# An antibody Fv against the helical face of Saci_1285

The binder covers a patch of helices and adjoining loops on Saci_1285, a UPF0201 protein from Sulfolobus acidocaldarius. Exposed hydrophobic side chains lie among acidic and basic ones on this surface.

Target sequence: MTRVIVEAVVKPSEDKDKVINAIRNFFDFDKIREEEHGMEKLLIAESNSLTSLLKLHRLLREQRILDAARKYLMKSIVGSRITFMLNKQVAAIGKLSFIDKEHESPLGPIKVTIDYKDPVIVVDWLTPKTAKGVPLWENAIPPEE

Starting Fv: VH: QVQLQESGPGLVKPSETLSLTCTVSGFSINDGEWHWVRQAPGKGLEWLGVILGNGYARYNTPFTSRLTISVDTSKNQFSLKLSSVTAADTAVYYCARDNDEYDIHWGQGTLVTVSS VL: EIVLTQSPDFQSVTPKEKVTITCRASQSVNVAVHWYQQKPDQSPKLLIKHNSILESGIPSRFSGSGSGTDFTLTINSLEAEDAATYYCQQNYNLRWTFGQGTKLEIK

Structure prediction before any mutation:
Amino acid sequence: MTRVIVEAVVKPSEDKDKVINAIRNFFDFDKIREEEHGMEKLLIAESNSLTSLLKLHRLLREQRILDAARKYLMKSIVGSRITFMLNKQVAAIGKLSFIDKEHESPLGPIKVTIDYKDPVIVVDWLTPKTAKGVPLWENAIPPEE
Amino acid sequence: QVQLQESGPGLVKPSETLSLTCTVSGFSINDGEWHWVRQAPGKGLEWLGVILGNGYARYNTPFTSRLTISVDTSKNQFSLKLSSVTAADTAVYYCARDNDEYDIHWGQGTLVTVSS
Amino acid sequence: EIVLTQSPDFQSVTPKEKVTITCRASQSVNVAVHWYQQKPDQSPKLLIKHNSILESGIPSRFSGSGSGTDFTLTINSLEAEDAATYYCQQNYNLRWTFGQGTKLEIK
Repeated sequence: MTRVIVEAVVKPSEDKDKVINAIRNFFDFDKIREEEHGMEKLLIAESNSLTSLLKLHRLLREQRILDAARKYLMKSIVGSRITFMLNKQVAAIGKLSFIDKEHESPLGPIKVTIDYKDPVIVVDWLTPKTAKGVPLWENAIPPEE
Repeated sequence: QVQLQESGPGLVKPSETLSLTCTVSGFSINDGEWHWVRQAPGKGLEWLGVILGNGYARYNTPFTSRLTISVDTSKNQFSLKLSSVTAADTAVYYCARDNDEYDIHWGQGTLVTVSS
Repeated sequence: EIVLTQSPDFQSVTPKEKVTITCRASQSVNVAVHWYQQKPDQSPKLLIKHNSILESGIPSRFSGSGSGTDFTLTINSLEAEDAATYYCQQNYNLRWTFGQGTKLEIK
């Protein structure tokens, strides 16, 4: 079953609405909830549709980072799940920066989890292979599961 | 210069496990897609499967129950194990590398004969 | 699974003539098709990648065209050394598929 989950910590010094806006810059979630984790909050945004990632799909092309992003997505596949992290401050200004380690985002990362039966289809949709920066294909959004 | 070299026994008995290793030089096993392909005598090329440096593997459907592909990053190698072999598994076995740019490299191939 | 079907299976051709080999995919692979030449007892040799990009060191008489589901390998002036078996291959969705092959002989 298709599912997209985006998580981000809201530090005590941060404005929750700004963190929500950072998520919404690339992810059109259907619902969002909070969990209290000590002095911090964890925001959990969800959608059951890959249409929630259409902004991400566009930003990857505008920034011309398809080849780099593909490497992050492919190495993150485990079973039917893709997991990657984005710099939270960069997302707040409407840009994408993929990171390997949580500390690369000083106030915590944005963590994205995508469940899809064949995750390679999702990777090939978001981040096609390129030749000299040009996508070798542009797939339609993968079918609903 | 990238080089791929298949190694393993050239003769395997029926019902046993065929085991091959591909040794990679010139690139890290973490950089590329690592494929196994075979070719039975007089037949066409048959893709067996692929593995990535992180261990994510994908298999051609007829082989999903018998085939395991694995990677050993410390030795810069990837391997194939095909269980319960029959004479139909007699073939030249190739390892190959591609990547997102389709920078293709093939091993020279090794003949494996399944016979009593 | 994507199936690649080549045509013809076999072709006997006079030197200097134009040769075409077709490859049809069971579903769109856009331009993710590659062409190989294989001679007896040798590893497959890449001729053309991404449908139309000629690999370094391959003679310009080889070319590829098409997109989506229908692809063509063309040899514009056949040389004796071009006698071989030719395969199309796709690598879409982290899978490889080969066509069944086209054996090319010189008359």

All structures and outcomes here are computed, so every change in binding is a prediction rather than a measurement. Binder residues are marked heavy or light, and numbering is sequential along each chain.

At the start, heavy CDR-H2 lies against target K75, I77, D118 and V120, while heavy E33 and D100 pair with target K129 and R70, respectively. The light chain covers target M74, D124 and the loop around L136 and W137. Each design is compared with its parent, the best design so far.

## The heavy-chain loops

Heavy E33→W + N99→Q + E101→Y is predicted to destabilize the complex severely. In the parent, heavy E33 forms a salt bridge with target K129, heavy N99 grazes that lysine, and heavy E101 has no steady partner. The mutant cannot be placed reliably, so its contacts cannot tell us which mutation is responsible.

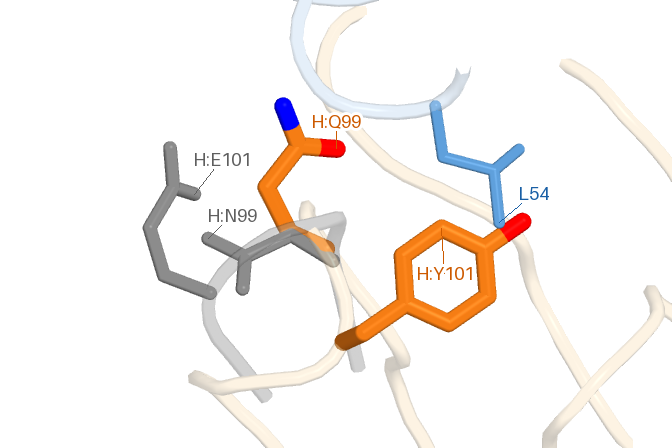
Heavy E101→Y and N99→Q near target L54, with the old binder laid onto the new pose, old side chains gray, new ones orange and target residues blue. Dashes in these pictures mark polar contacts in a single prediction; the text goes by what most predictions agree on, which may be fewer bonds.

Heavy N54→Y + Y56→I + R58→I gives a large predicted loss. In the parent's CDR-H2, heavy N54 hydrogen-bonds to the backbone of target K75, heavy Y56 rests on target I77 and V120, and heavy R58 pairs with target D118. No dependable pose emerges, plausibly because polar anchors and aromatic packing are removed together.

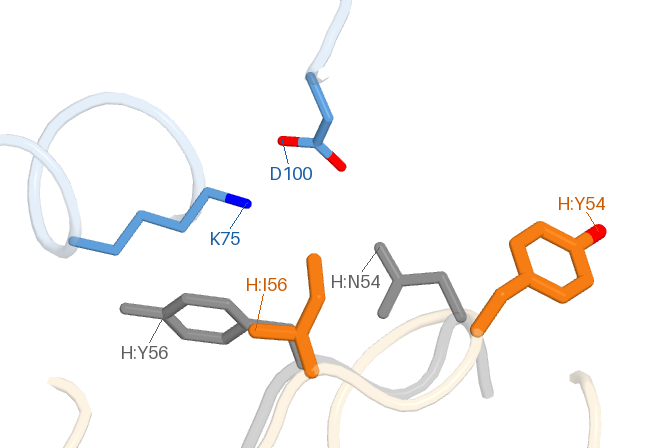
Heavy Y56→I and N54→Y with target K75 and D100, the old binder overlaid on the new pose.

Heavy E33→Y is predicted to improve binding and becomes the parent. This CDR-H1 position trades its salt bridge with target K129 for packing against target M74. Elsewhere, heavy E101 picks up target K71, and light Y92 stops packing against target N139. An aromatic ring beside the methionine seems worth more here than the original charge pair.

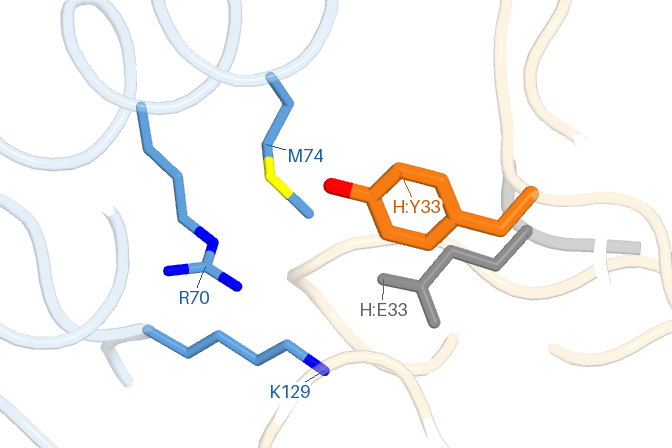
Heavy E33→Y with target R70, M74 and K129.

## CDR-H3 and the charged helix

With heavy D100→E, predicted affinity decreases sharply. The aspartate lies against target R70 and K129 and forms a salt bridge with the arginine, whereas the glutamate design has no reliable pose. Since the charge is unchanged, I infer that the site has little tolerance for an extra methylene.

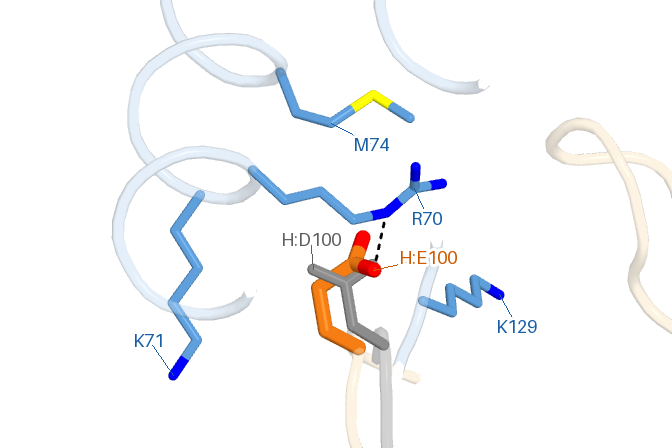
Heavy D100→E with target R70, K71, M74 and K129.

Heavy E101→Y + light A32→P outperforms the parent in silico, and both mutations are carried forward. Heavy E101 pairs with target K71 but also sits close to the like charge of target D67; the tyrosine gives up the bridge and rests against D67. In CDR-L1, light P32 reaches target L136, where alanine has no steady contact. Relief of repulsion, added packing or both could account for the gain.

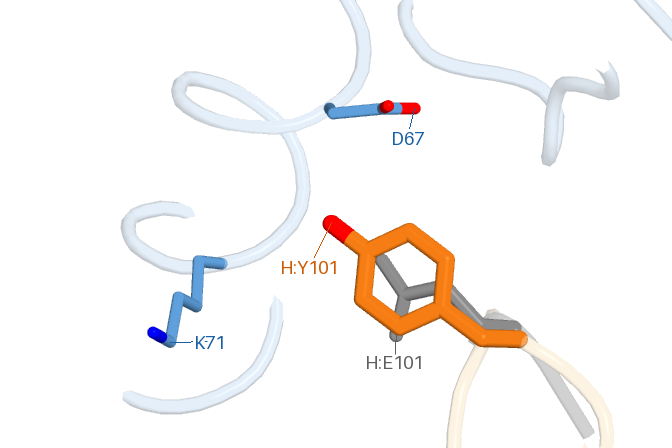
Heavy E101→Y with target D67 and K71.

## Around target V120 and K129

Heavy N99→D + heavy Y102→D + light N93→H leaves predicted affinity about the same, so the parent stays. Heavy position 99 still only brushes target K129, but heavy D102 makes a salt bridge to it that tyrosine cannot. Light H93 keeps the hydrogen bonding to target D124 and adds packing there and on target I121. Losses may offset this: heavy Y33 and L52 come away from target M74, and heavy D100 from target K129.

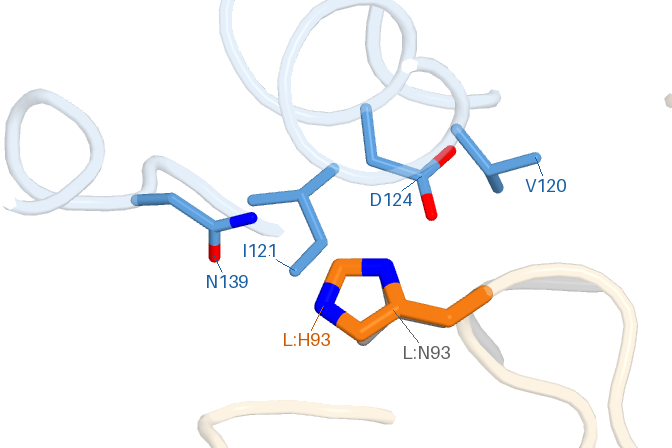
Light N93→H with target V120, I121, D124 and N139.

Heavy Y56→K + Y102→M is predicted to impair binding greatly. Heavy Y102 has no steady contact in the parent, whereas heavy Y56 covers target I77 and V120. A charge placed on that hydrophobic patch is the likelier cause, but the mutations come together and the new pose is uncertain.

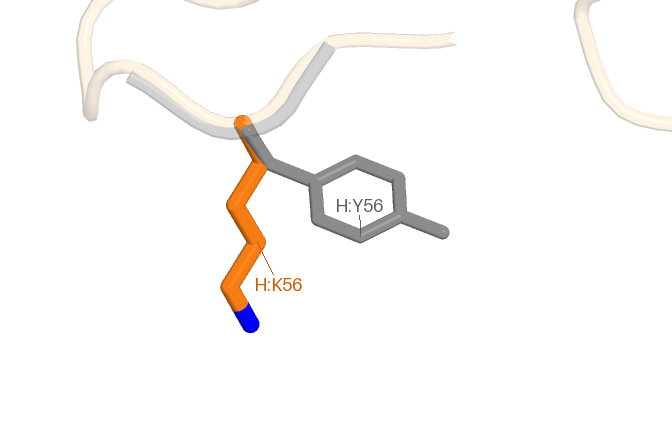
Heavy Y56→K, with the old binder overlaid on the new pose and no target residue close enough to draw.

Heavy Y102→D + light N91→D + light N93→H yields a slight predicted gain and becomes the parent. Light N91 only skims target K129 and W137; as aspartate it joins heavy D102 in pairing with the lysine. Light H93 again lies against target I121 and hydrogen-bonds to target D124. Light V31 takes over packing on target W137 from light Y92, which also loses its hydrogen bond to target N139, and heavy D100 comes off target K129. Comparison with the earlier design carrying heavy D102 and light H93 suggests that light D91 helps, although the two also differ at heavy position 99.

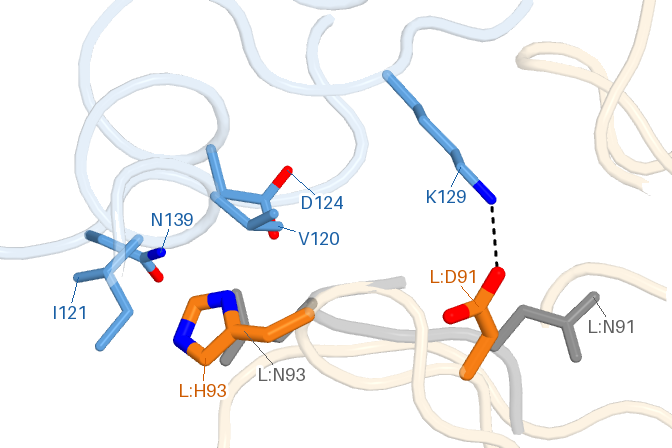
Light N93→H and N91→D with target V120, I121, D124, K129 and N139.

Light H93→F is neutral in silico and is not kept. Phenylalanine preserves the packing against target I121 and D124 but cannot make histidine's side-chain hydrogen bonds. Heavy N54 gains a bond to the backbone of target M74, while light V31 loses target W137. The hydrogen bond to target D124 therefore looks dispensable when a ring fills this spot.

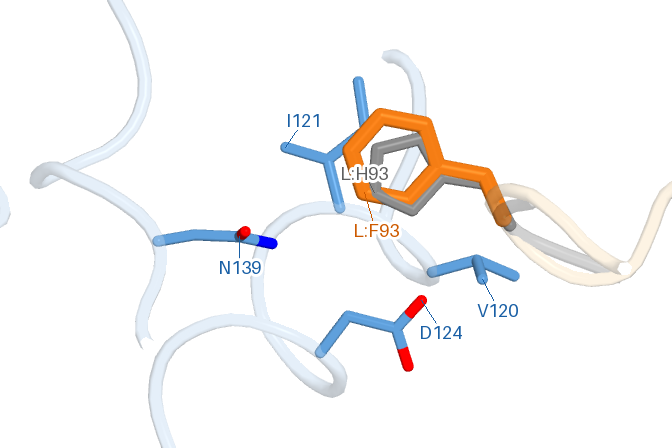
Light H93→F with target V120, I121, D124 and N139.

Heavy N30→S + N99→D + Y101→E makes no appreciable difference to predicted binding, and the parent stands. Heavy position 30 has no steady partner either way, and heavy 99 stays at the fringe of target K129. Heavy E101 exchanges packing on target D67 for a salt bridge with target K71, which heavy D100 now also engages. This hints that tyrosine is not essential at heavy 101, and that light P32 may have contributed to their shared gain.

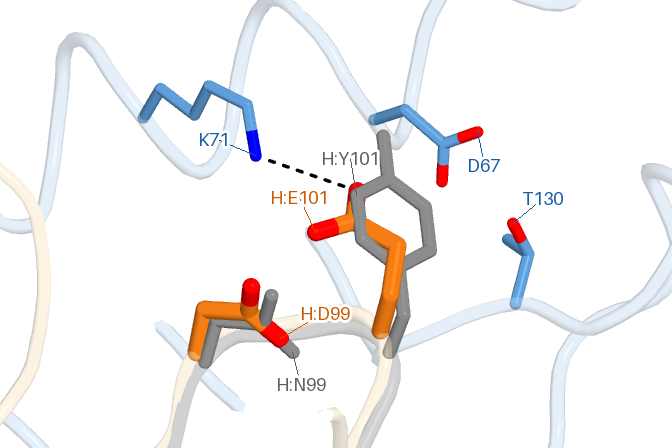
Heavy Y101→E and N99→D with target D67, K71 and T130.

Heavy Y33→D + light D91→N + light H93→Y underperforms badly in silico. Heavy position 33 loses its hold on target M74, and light 91 its salt bridge with target K129. Light Y93 spreads over target V120, I121 and D124 without the hydrogen bond. New contacts from heavy D98 and N99 to target K129 do not rescue the design. Since phenylalanine is tolerated at light 93 and earlier parents carry light N91, I mainly suspect the loss of heavy Y33.

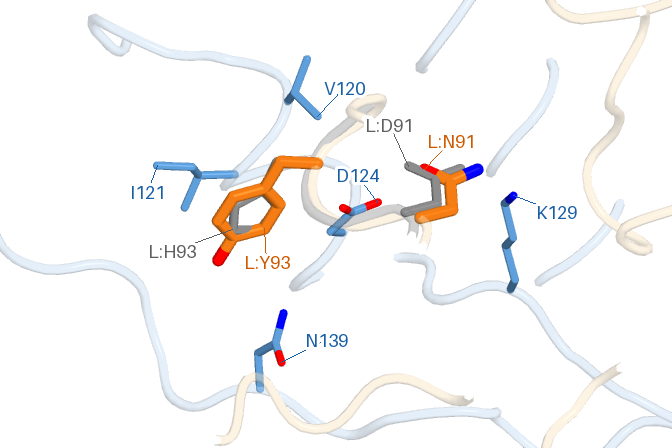
Light H93→Y and D91→N with target V120, I121, D124, K129 and N139.

## The rim and the patch at target M74

Light I53→T leaves predicted binding essentially unchanged and is not adopted. Neither side chain at this CDR-L2 position holds a contact with the target. Hydrogen bonds appear elsewhere, from heavy Y101 to target K71 and from light N30 to target E138 and N139, with no net benefit.

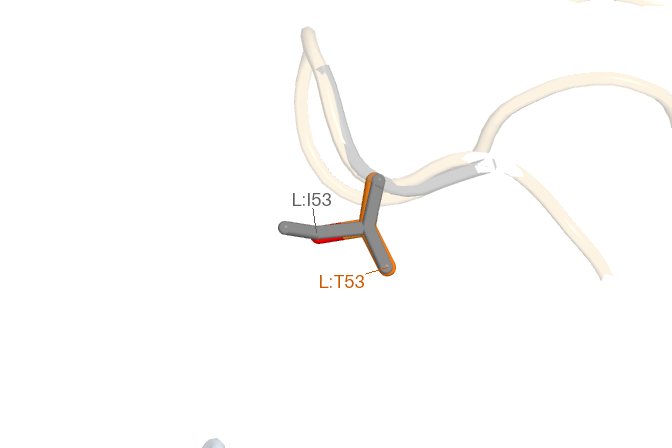
Light I53→T, with no target residue close enough to draw.

Heavy D98→M + light I53→E performs on a par with the parent in silico and does not replace it. Neither original residue has a steady partner; heavy M98 now just reaches target K129, and light E53 target A131. Such glancing contacts probably bury too little surface to matter.

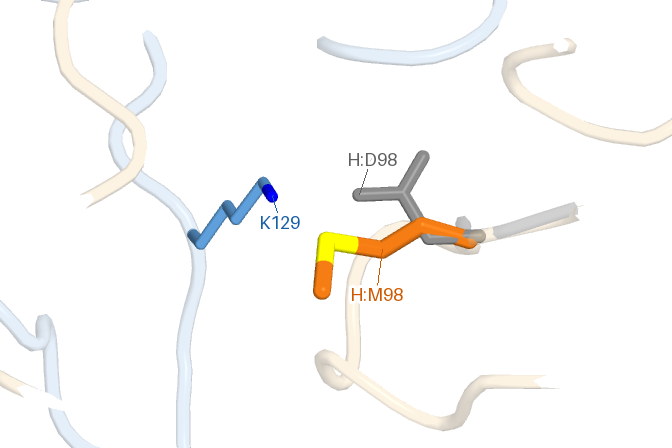
Heavy D98→M with target K129.

Heavy Y33→L + light H93→N is predicted to destabilize the complex strongly. Leucine still meets target M74, and asparagine hydrogen-bonds to target D124 but loses the ring's packing. CDR-H3 contacts also shift, with heavy D100 replacing heavy D102 as a partner of target K129. Earlier parents accommodate light N93, so the likelier reading is that leucine cannot stand in for tyrosine, though this design does not isolate it.

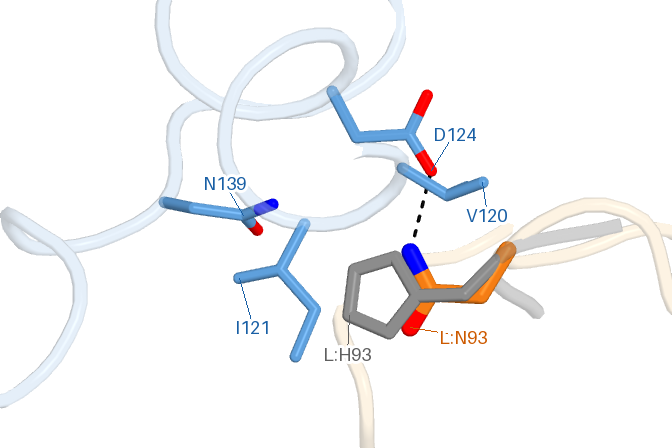
Light H93→N with target V120, I121, D124 and N139.

With light N30→M, predicted affinity holds level and the parent is retained. This CDR-L1 asparagine skims the target loop from L136 to N139, and methionine only brushes target L136 and W137. The more hydrophobic side chain apparently finds nothing to settle into.

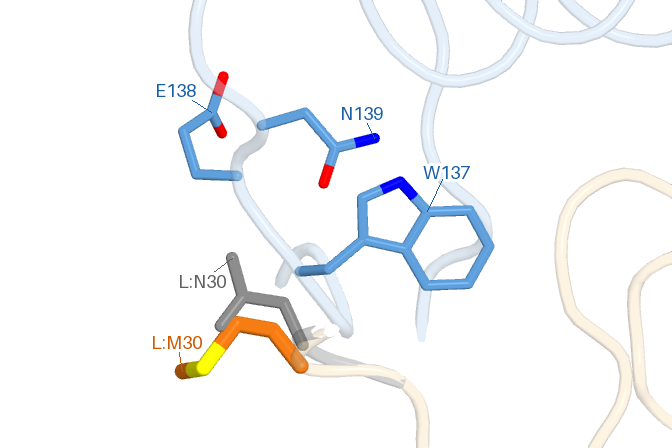
Light N30→M with target W137, E138 and N139.

## The interface as a whole

The best design carries heavy E33→Y + E101→Y + Y102→D and light A32→P + N91→D + N93→H. It far outperforms the start in silico, and its interface is modelled with confidence.

Final Fv: VH: QVQLQESGPGLVKPSETLSLTCTVSGFSINDGYWHWVRQAPGKGLEWLGVILGNGYARYNTPFTSRLTISVDTSKNQFSLKLSSVTAADTAVYYCARDNDYDDIHWGQGTLVTVSS VL: EIVLTQSPDFQSVTPKEKVTITCRASQSVNVPVHWYQQKPDQSPKLLIKHNSILESGIPSRFSGSGSGTDFTLTINSLEAEDAATYYCQQDYHLRWTFGQGTKLEIK

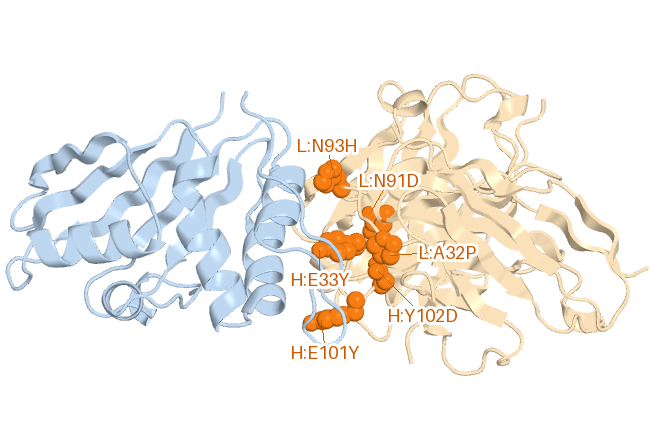
The whole final complex, with the target pale blue, the binder pale orange and side chains that differ from the start as orange spheres.

The predictions favor a binder that covers the target's exposed hydrophobic residues: heavy Y33, heavy L52 and light L94 on target M74, heavy Y56 on target I77 and V120, and light H50 and V31 on target L136 and W137. Tyrosine at heavy 33 has the clearest support. At light 93, either histidine or phenylalanine serves against target I121.

Around that packing they favor matched polar groups: aspartate at heavy 100 for target R70, aspartates at heavy 102 and light 91 for target K129, heavy R58 for target D118, and heavy N54 for the backbone near target K75. Heavy 30, 98, 99 and 101 and light 30 and 53 accept some variation.

They argue against lengthening heavy D100 and, on the less direct evidence of combined mutations, against putting an acid or leucine at heavy 33 or replacing the contact residues of CDR-H2.